Shaping an antibody Fv against a TRAM domain

The target is the TRAM domain of tRNA-2-methylthio-N(6)-dimethylallyladenosine synthase from Prochlorococcus marinus: ERYLDSIESVLIEGFNPKNSSQIMGRTRTNRLTFVEIPKNIKFNFSLGDEIDVKINEARPFSLTGILCL

The binder starts as this antibody Fv: VH: QVQLQQSGPRLVRPSQTLSLTCAISGDSVSSTSAAWSWIRQSPSRGLEWLGRTWYYGQWYDDYAVSVKSRITVNPDTSRNQFTLQLNSVTPEDTALYYCARGPIEGLVIDNYFEYWGQGTLVTVSS VL: QSALTQPASVSGSPGQSITISCTGTSSDDGSLNFVSWYQQHPDKAPKVLLYEVSKRASGVSSRFSGSKSGNTASLTISGLQAEDQADYHCSSDGDPTTVVFGGGTKLTVL

Co-folded model of the target and the binder:
Amino acid sequence: ERYLDSIESVLIEGFNPKNSSQIMGRTRTNRLTFVEIPKNIKFNFSLGDEIDVKINEARPFSLTGILCL
Amino acid sequence: QVQLQQSGPRLVRPSQTLSLTCAISGDSVSSTSAAWSWIRQSPSRGLEWLGRTWYYGQWYDDYAVSVKSRITVNPDTSRNQFTLQLNSVTPEDTALYYCARGPIEGLVIDNYFEYWGQGTLVTVSS
Amino acid sequence: QSALTQPASVSGSPGQSITISCTGTSSDDGSLNFVSWYQQHPDKAPKVLLYEVSKRASGVSSRFSGSKSGNTASLTISGLQAEDQADYHCSSDGDPTTVVFGGGTKLTVL
Repeated sequence: ERYLDSIESVLIEGFNPKNSSQIMGRTRTNRLTFVEIPKNIKFNFSLGDEIDVKINEARPFSLTGILCL
Repeated sequence: QVQLQQSGPRLVRPSQTLSLTCAISGDSVSSTSAAWSWIRQSPSRGLEWLGRTWYYGQWYDDYAVSVKSRITVNPDTSRNQFTLQLNSVTPEDTALYYCARGPIEGLVIDNYFEYWGQGTLVTVSS
Repeated sequence: QSALTQPASVSGSPGQSITISCTGTSSDDGSLNFVSWYQQHPDKAPKVLLYEVSKRASGVSSRFSGSKSGNTASLTISGLQAEDQADYHCSSDGDPTTVVFGGGTKLTVL
């Protein structure tokens, strides 16, 4: 709830194993976060990079968000 | 010079499992720069992408909705190959089957195929 | 995209330019920014010509060019030659992480 619409720094750990259209990573508070891979631009980040994510869904054990450009 | 060499049976009976193999030379199946797909072609449906596997820290796969309940694409790092397994086949699975390689750029899987196998015509008939 | 529509056939004479269309089923959602085009001669595997709308694959003649407008991508072959007679396929990203091919176009060189 308090994460909704916040911008969080997410450390990239790979793809979401259940949905490869999403990146999987963790916030600095160690919250599992899924980020939609943009369809209309090249996504130039790699494993171990940090990205800024606007959170649009918060669940008990995970967050979902959209890449901030 | 990446090359893909296909093998497998050409005739399969209905309800059986279709298994095809794609041997890779000039690249590694565990390359983080490539995804490994199966694509089939029939007169009625044209080219139809079936699924893929790739390695990026761990193994991942994607499958077309139409076959997701029946398909498995498996890497075999010891033989540097990948396989298609399609269960419970019907005559509608009769097609020319291709394996194909497409690039991965960072965390982007590019959905075009720069290298193709020679093709294996599989007939499903009793 | 969930489906791509191509004309079944097109024809042209040597030296002419021809265009093959590839139209999606829904409004432009960005997936057609990743359209690819393949040439397929009889009894051969497809060979990629273009990717990302207009980028030519290695070794592909500049006679092959691509464009996109709205929900339609186009392959243009200029200076048509006899060896261009083949089937041509388009593809795009499908939903959510799949690949969709068009039905194919047979090009006849008169």

The target site combines strand residues, including Ile12, Phe15 and Ile23, with loops spanning Pro17 to Ser21 and Lys39 to Leu47. Binder residues are marked heavy or light, and all others are the target's. Numbering is sequential along each chain. Every structure and binding effect here comes from computation rather than experiment. Each candidate is compared with the working design, the best so far.

Light Pro96 only grazes Ser21. Would light P96E be worth keeping? No, predicted binding declines. No reliable pose emerges to explain why.

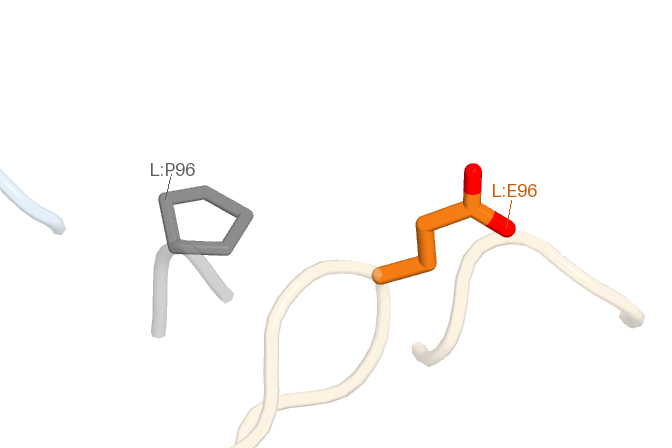
Light P96E, with the old binder laid onto the new pose and no target residue near enough to draw (old side chains are gray, new ones orange, target residues blue). Only one of the repeated predictions is pictured each time, with dashes for its possible hydrogen bonds; some don't hold up in repeat predictions, and the text doesn't count them.

Light Asp95 forms a salt bridge with Lys39, while light Asn33 and light Pro96 brush Asn40 and Ser21 respectively. Does light N33Q/D95W/P96S hurt binding? Yes, modelled binding suffers. Losing the charge pair may contribute, but the new pose is uncertain.

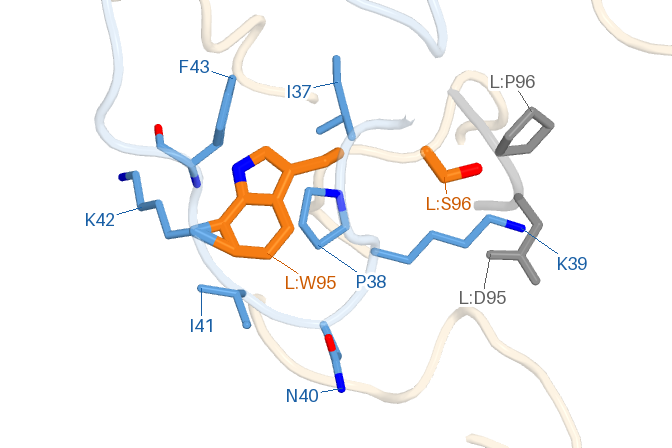
Light D95W/P96S with target Ile37 through Phe43, the old binder laid onto the new pose.

Light Gly30, light Asn33 and light Phe34 skim the stretch from Lys39 to Ile41. Would you expect light G30E/N33S/F34Q to loosen the hold? No, the computed hold is about the same, though the pose is unresolved. The start remains the working design.

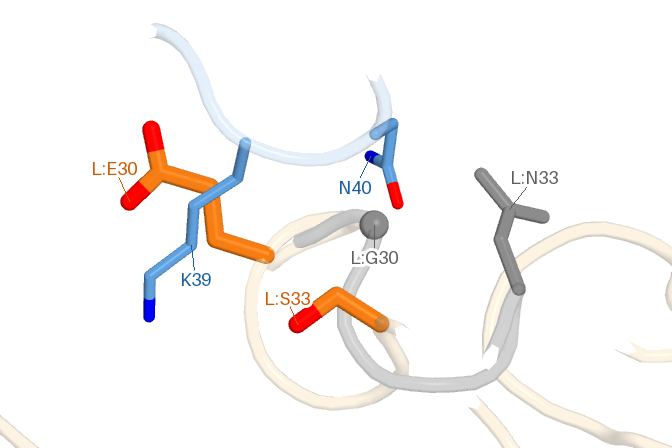
Light G30E/N33S with target Lys39 and Asn40.

Heavy Val108 rests against Phe43, and light Phe34 grazes Lys39 and Ile41. Would heavy V108R with light F34Y be worth adopting? Yes, predicted binding improves, and both swaps carry forward. Light Tyr34, with its added hydroxyl, hydrogen-bonds to the Lys39 backbone. That may offset some apparent costs: heavy Arg108 only brushes Phe43, heavy Asp110 loses its salt bridge to Lys42, and light Lys55 sits near that same positive residue. Neither swap can be credited alone.

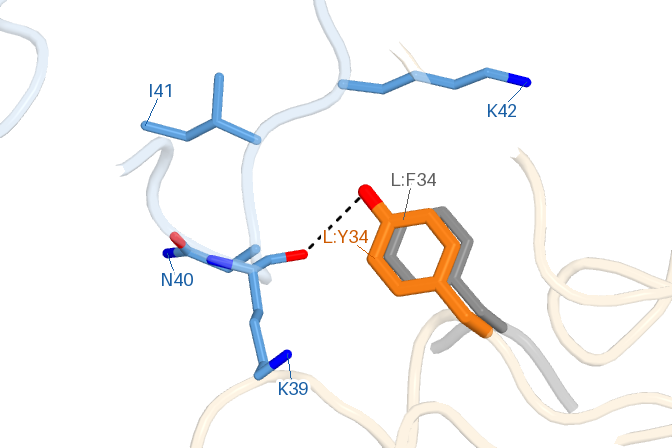
Light F34Y with target Lys39, Asn40, Ile41 and Lys42.

Light Ser31 skims Lys39, light Pro96 skims Ser21 and Lys39, and light Thr97 lies against Ser20 and Ser21. Does light S31N/P96E/T97G harm binding? No, it is predicted to help, and all three swaps are kept. Light Glu96 settles against Asn19, while light Asn31 and light Gly97 make only glancing contact. Since light P96E alone did worse, context appears to matter. Perhaps the neighboring glycine lets the loop accommodate glutamate.

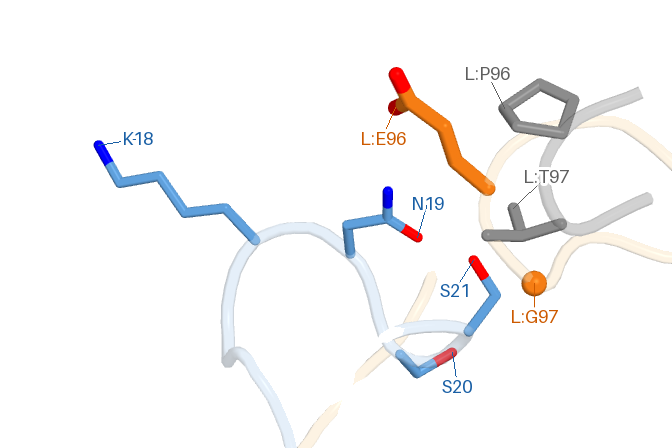
Light P96E/T97G with target Lys18, Asn19, Ser20 and Ser21.

Heavy Tyr60 meets Phe15 and Pro17 and hydrogen-bonds to the Phe15 backbone. Heavy Arg108 now leans on Phe43, and light Glu96 on Asn19. Should heavy Y60W/R108V with light E96F weaken the hold? Yes, the computed hold loosens greatly, with no dependable pose. Tryptophan is bulkier than tyrosine and lacks its hydroxyl, which could disrupt the backbone bond, but the other swaps may share the blame.

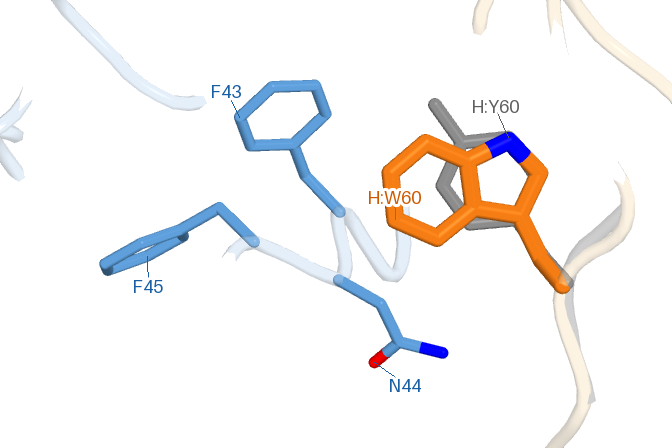
Heavy Y60W with target Phe43, Asn44 and Phe45, the old binder laid onto the new pose.

Heavy Leu107 nestles among Ile12, Gly14, Phe15, Ile23, Phe45 and Ser46, sharing a backbone hydrogen bond with Phe45. Light Lys55 lies near Lys42, and light Glu96 against Asn19. Would heavy L107Y with light K55E/E96T earn a place? No, predicted binding falls sharply. Heavy Tyr107 occupies the same patch but bonds to the Leu47 backbone instead, and the pose shifts. The like-charge pairing disappears, but so do light Glu52's salt bridge to Lys42 and the packing of heavy Tyr56 against Leu47 and heavy Arg108 against Phe43. The larger ring may displace its neighbors.

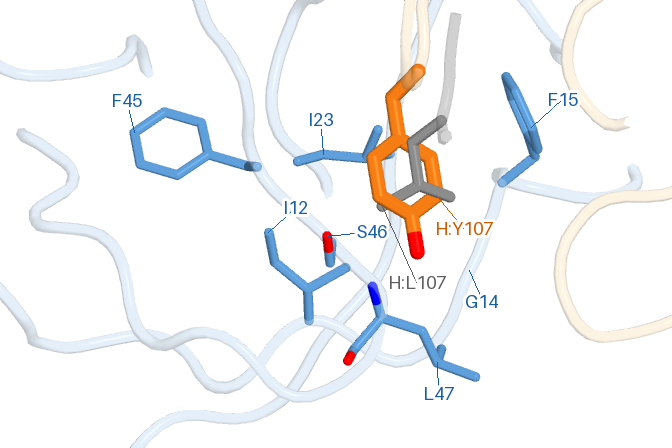
Heavy L107Y with target Ile12, Gly14, Phe15, Ile23, Phe45, Ser46 and Leu47.

Heavy Leu107 fills that largely hydrophobic patch, heavy Ile109 presses on Phe15, and light Asn33 brushes Lys39 and Asn40. Does heavy L107Y/I109L with light N33Q cost binding? Yes, modelled binding suffers. Heavy Leu109 leaves Phe15 and, although new hydrogen bonds form elsewhere, the same packing against Leu47 and Phe43 vanishes. The repetition suggests that tyrosine fits this patch less well than leucine.

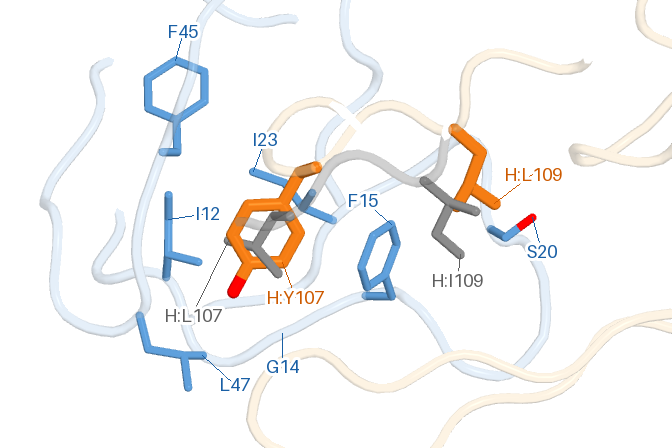
Heavy L107Y/I109L with target Ile12, Gly14, Phe15, Ser20, Ile23, Phe45 and Leu47.

Heavy Ile104 has no consistent contact with the target. Would you expect heavy I104L to loosen the hold? No, the predicted hold tightens, and the swap joins the working design. Heavy Leu104 reaches Phe15, and light Tyr34 recovers its bond to the Lys39 backbone, which had lapsed. Leucine branches farther from the backbone than isoleucine, which probably brings its hydrophobic tip to the ring.

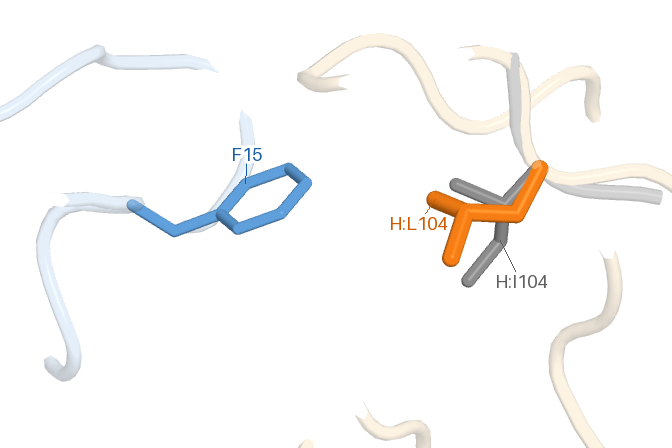
Heavy I104L with target Phe15.

Heavy Arg108 now lies along Lys42 and Phe43, hydrogen-bonding to the latter's backbone. Light Gly30 grazes Lys39, and light Asn31 hydrogen-bonds to it. Would heavy R108W with light G30V/N31D be worth keeping? No, computed binding declines steeply. Losing arginine's backbone bond could matter, but the pose is too uncertain to tell.

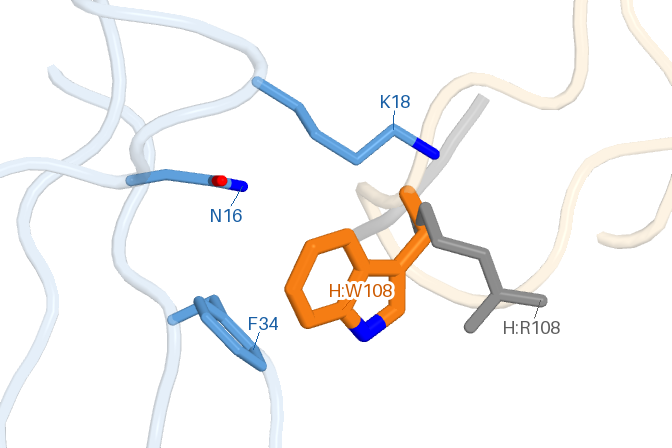
Heavy R108W with target Asn16, Lys18 and Phe34, the old binder laid onto the new pose.

Heavy Trp54 covers Phe15 and Ser20, while light Asn31 holds Lys39. Does heavy W54H with light N31E hurt? Yes, predicted binding weakens. Heavy His54 keeps only Phe15, and light Glu31 turns to Asn40. New hydrogen bonds appear, but those from heavy Arg52 to Ser20 and heavy Tyr56 to Leu47 are lost. The smaller ring may support this region less well.

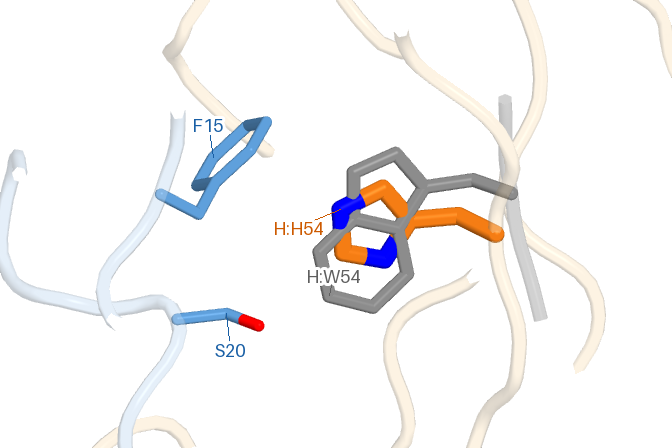
Heavy W54H with target Phe15 and Ser20.

Light Asn31 both rests against Lys39 and hydrogen-bonds to it. Should light N31A loosen the hold? No, the modelled hold is essentially unchanged, and the working design keeps asparagine. Light Ala31 scarcely reaches Lys39, but the backbone of light Asp29 gains a bond to that lysine, possibly compensating.

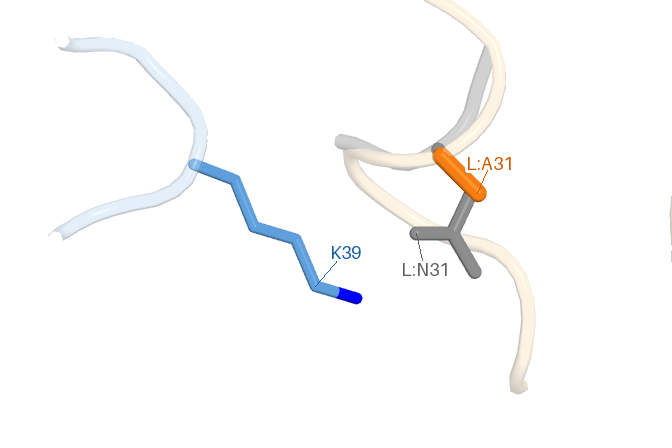
Light N31A with target Lys39.

Heavy Tyr56 contacts Phe15 and Leu47 and hydrogen-bonds to the Leu47 backbone. Heavy Glu105 brushes Asn44, and light Gly97 skims Asn19 through Ser21. Would heavy Y56D/E105F with light G97P be worth adopting? No, predicted binding is far worse, with no trustworthy pose. Replacing an aromatic ring with a short acid beside hydrophobic residues is one plausible cause.

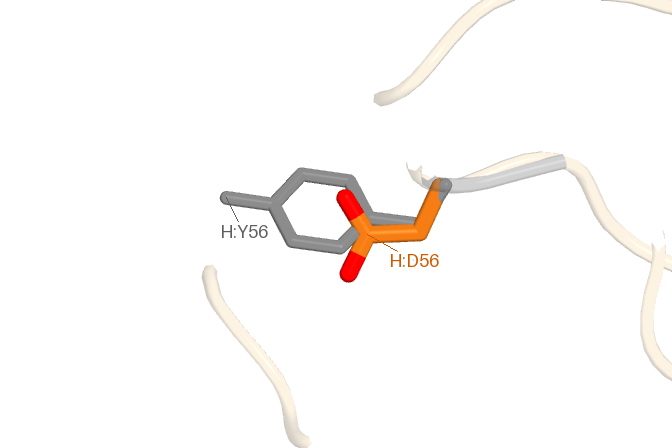
Heavy Y56D, with the old binder laid onto the new pose and no target residue near enough to draw.

Light Gly30 grazes Lys39, light Asn31 bonds to it, and light Glu96 leans on Asn19. Does light G30V/N31D/E96G harm binding? Yes, computed binding suffers badly. Light Val30 makes no lasting contact, light Asp31 meets Lys39 without the hydrogen bond, and light Gly96 merely skims the target. Heavy Glu105 gains a salt bridge to Lys42, while heavy Tyr56 loses its bond to Leu47. These shifts do not clearly explain so large a drop.

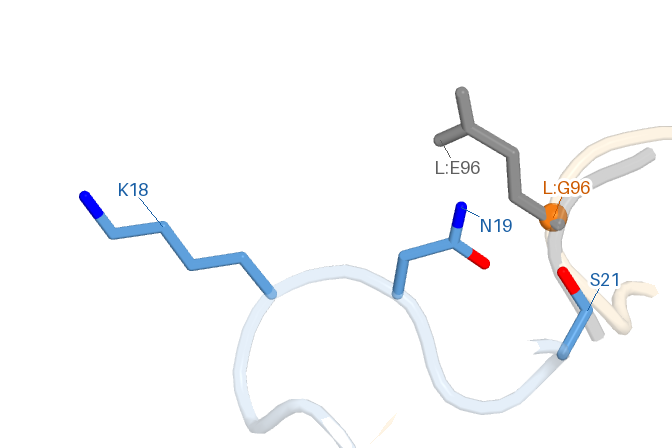
Light E96G with target Lys18, Asn19 and Ser21.

The best design overall carries heavy I104L/V108R and light S31N/F34Y/P96E/T97G. It is predicted to bind far better than the start, with moderate confidence in its modelled interface. Its sequence is: VH: QVQLQQSGPRLVRPSQTLSLTCAISGDSVSSTSAAWSWIRQSPSRGLEWLGRTWYYGQWYDDYAVSVKSRITVNPDTSRNQFTLQLNSVTPEDTALYYCARGPLEGLRIDNYFEYWGQGTLVTVSS VL: QSALTQPASVSGSPGQSITISCTGTSSDDGNLNYVSWYQQHPDKAPKVLLYEVSKRASGVSSRFSGSKSGNTASLTISGLQAEDQADYHCSSDGDEGTVVFGGGTKLTVL

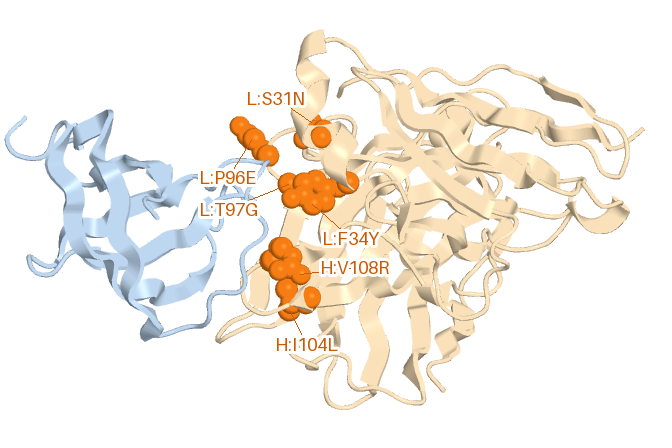
The final complex, with the target pale blue, the binder pale orange and side chains that differ from the start as orange spheres.

The predictions favor a binder that surrounds target Phe15 with aromatic and aliphatic side chains: heavy Trp54, Tyr56, Tyr60, Leu104, Leu107 and Ile109. The tyrosines also hydrogen-bond to the target backbone, and heavy Leu107 extends to Ile12, Ile23 and Phe45. Polar partners border this core, with heavy Arg52 and heavy Asp62 at Ser20, heavy Arg108 at the Phe43 backbone, light Tyr34 at the Lys39 backbone and acidic light Glu52 at Lys42. Light Glu96 is favored in the company of light Gly97, and light position 31 tolerates alanine.

The predictions discourage tyrosine at heavy 107, replacing the aromatics around Phe15, and assuming that an acid at light 31 will profit from nearby Lys39. These cautions rest on combined swaps, so they are less certain than the isolated modelled gain from leucine at heavy 104.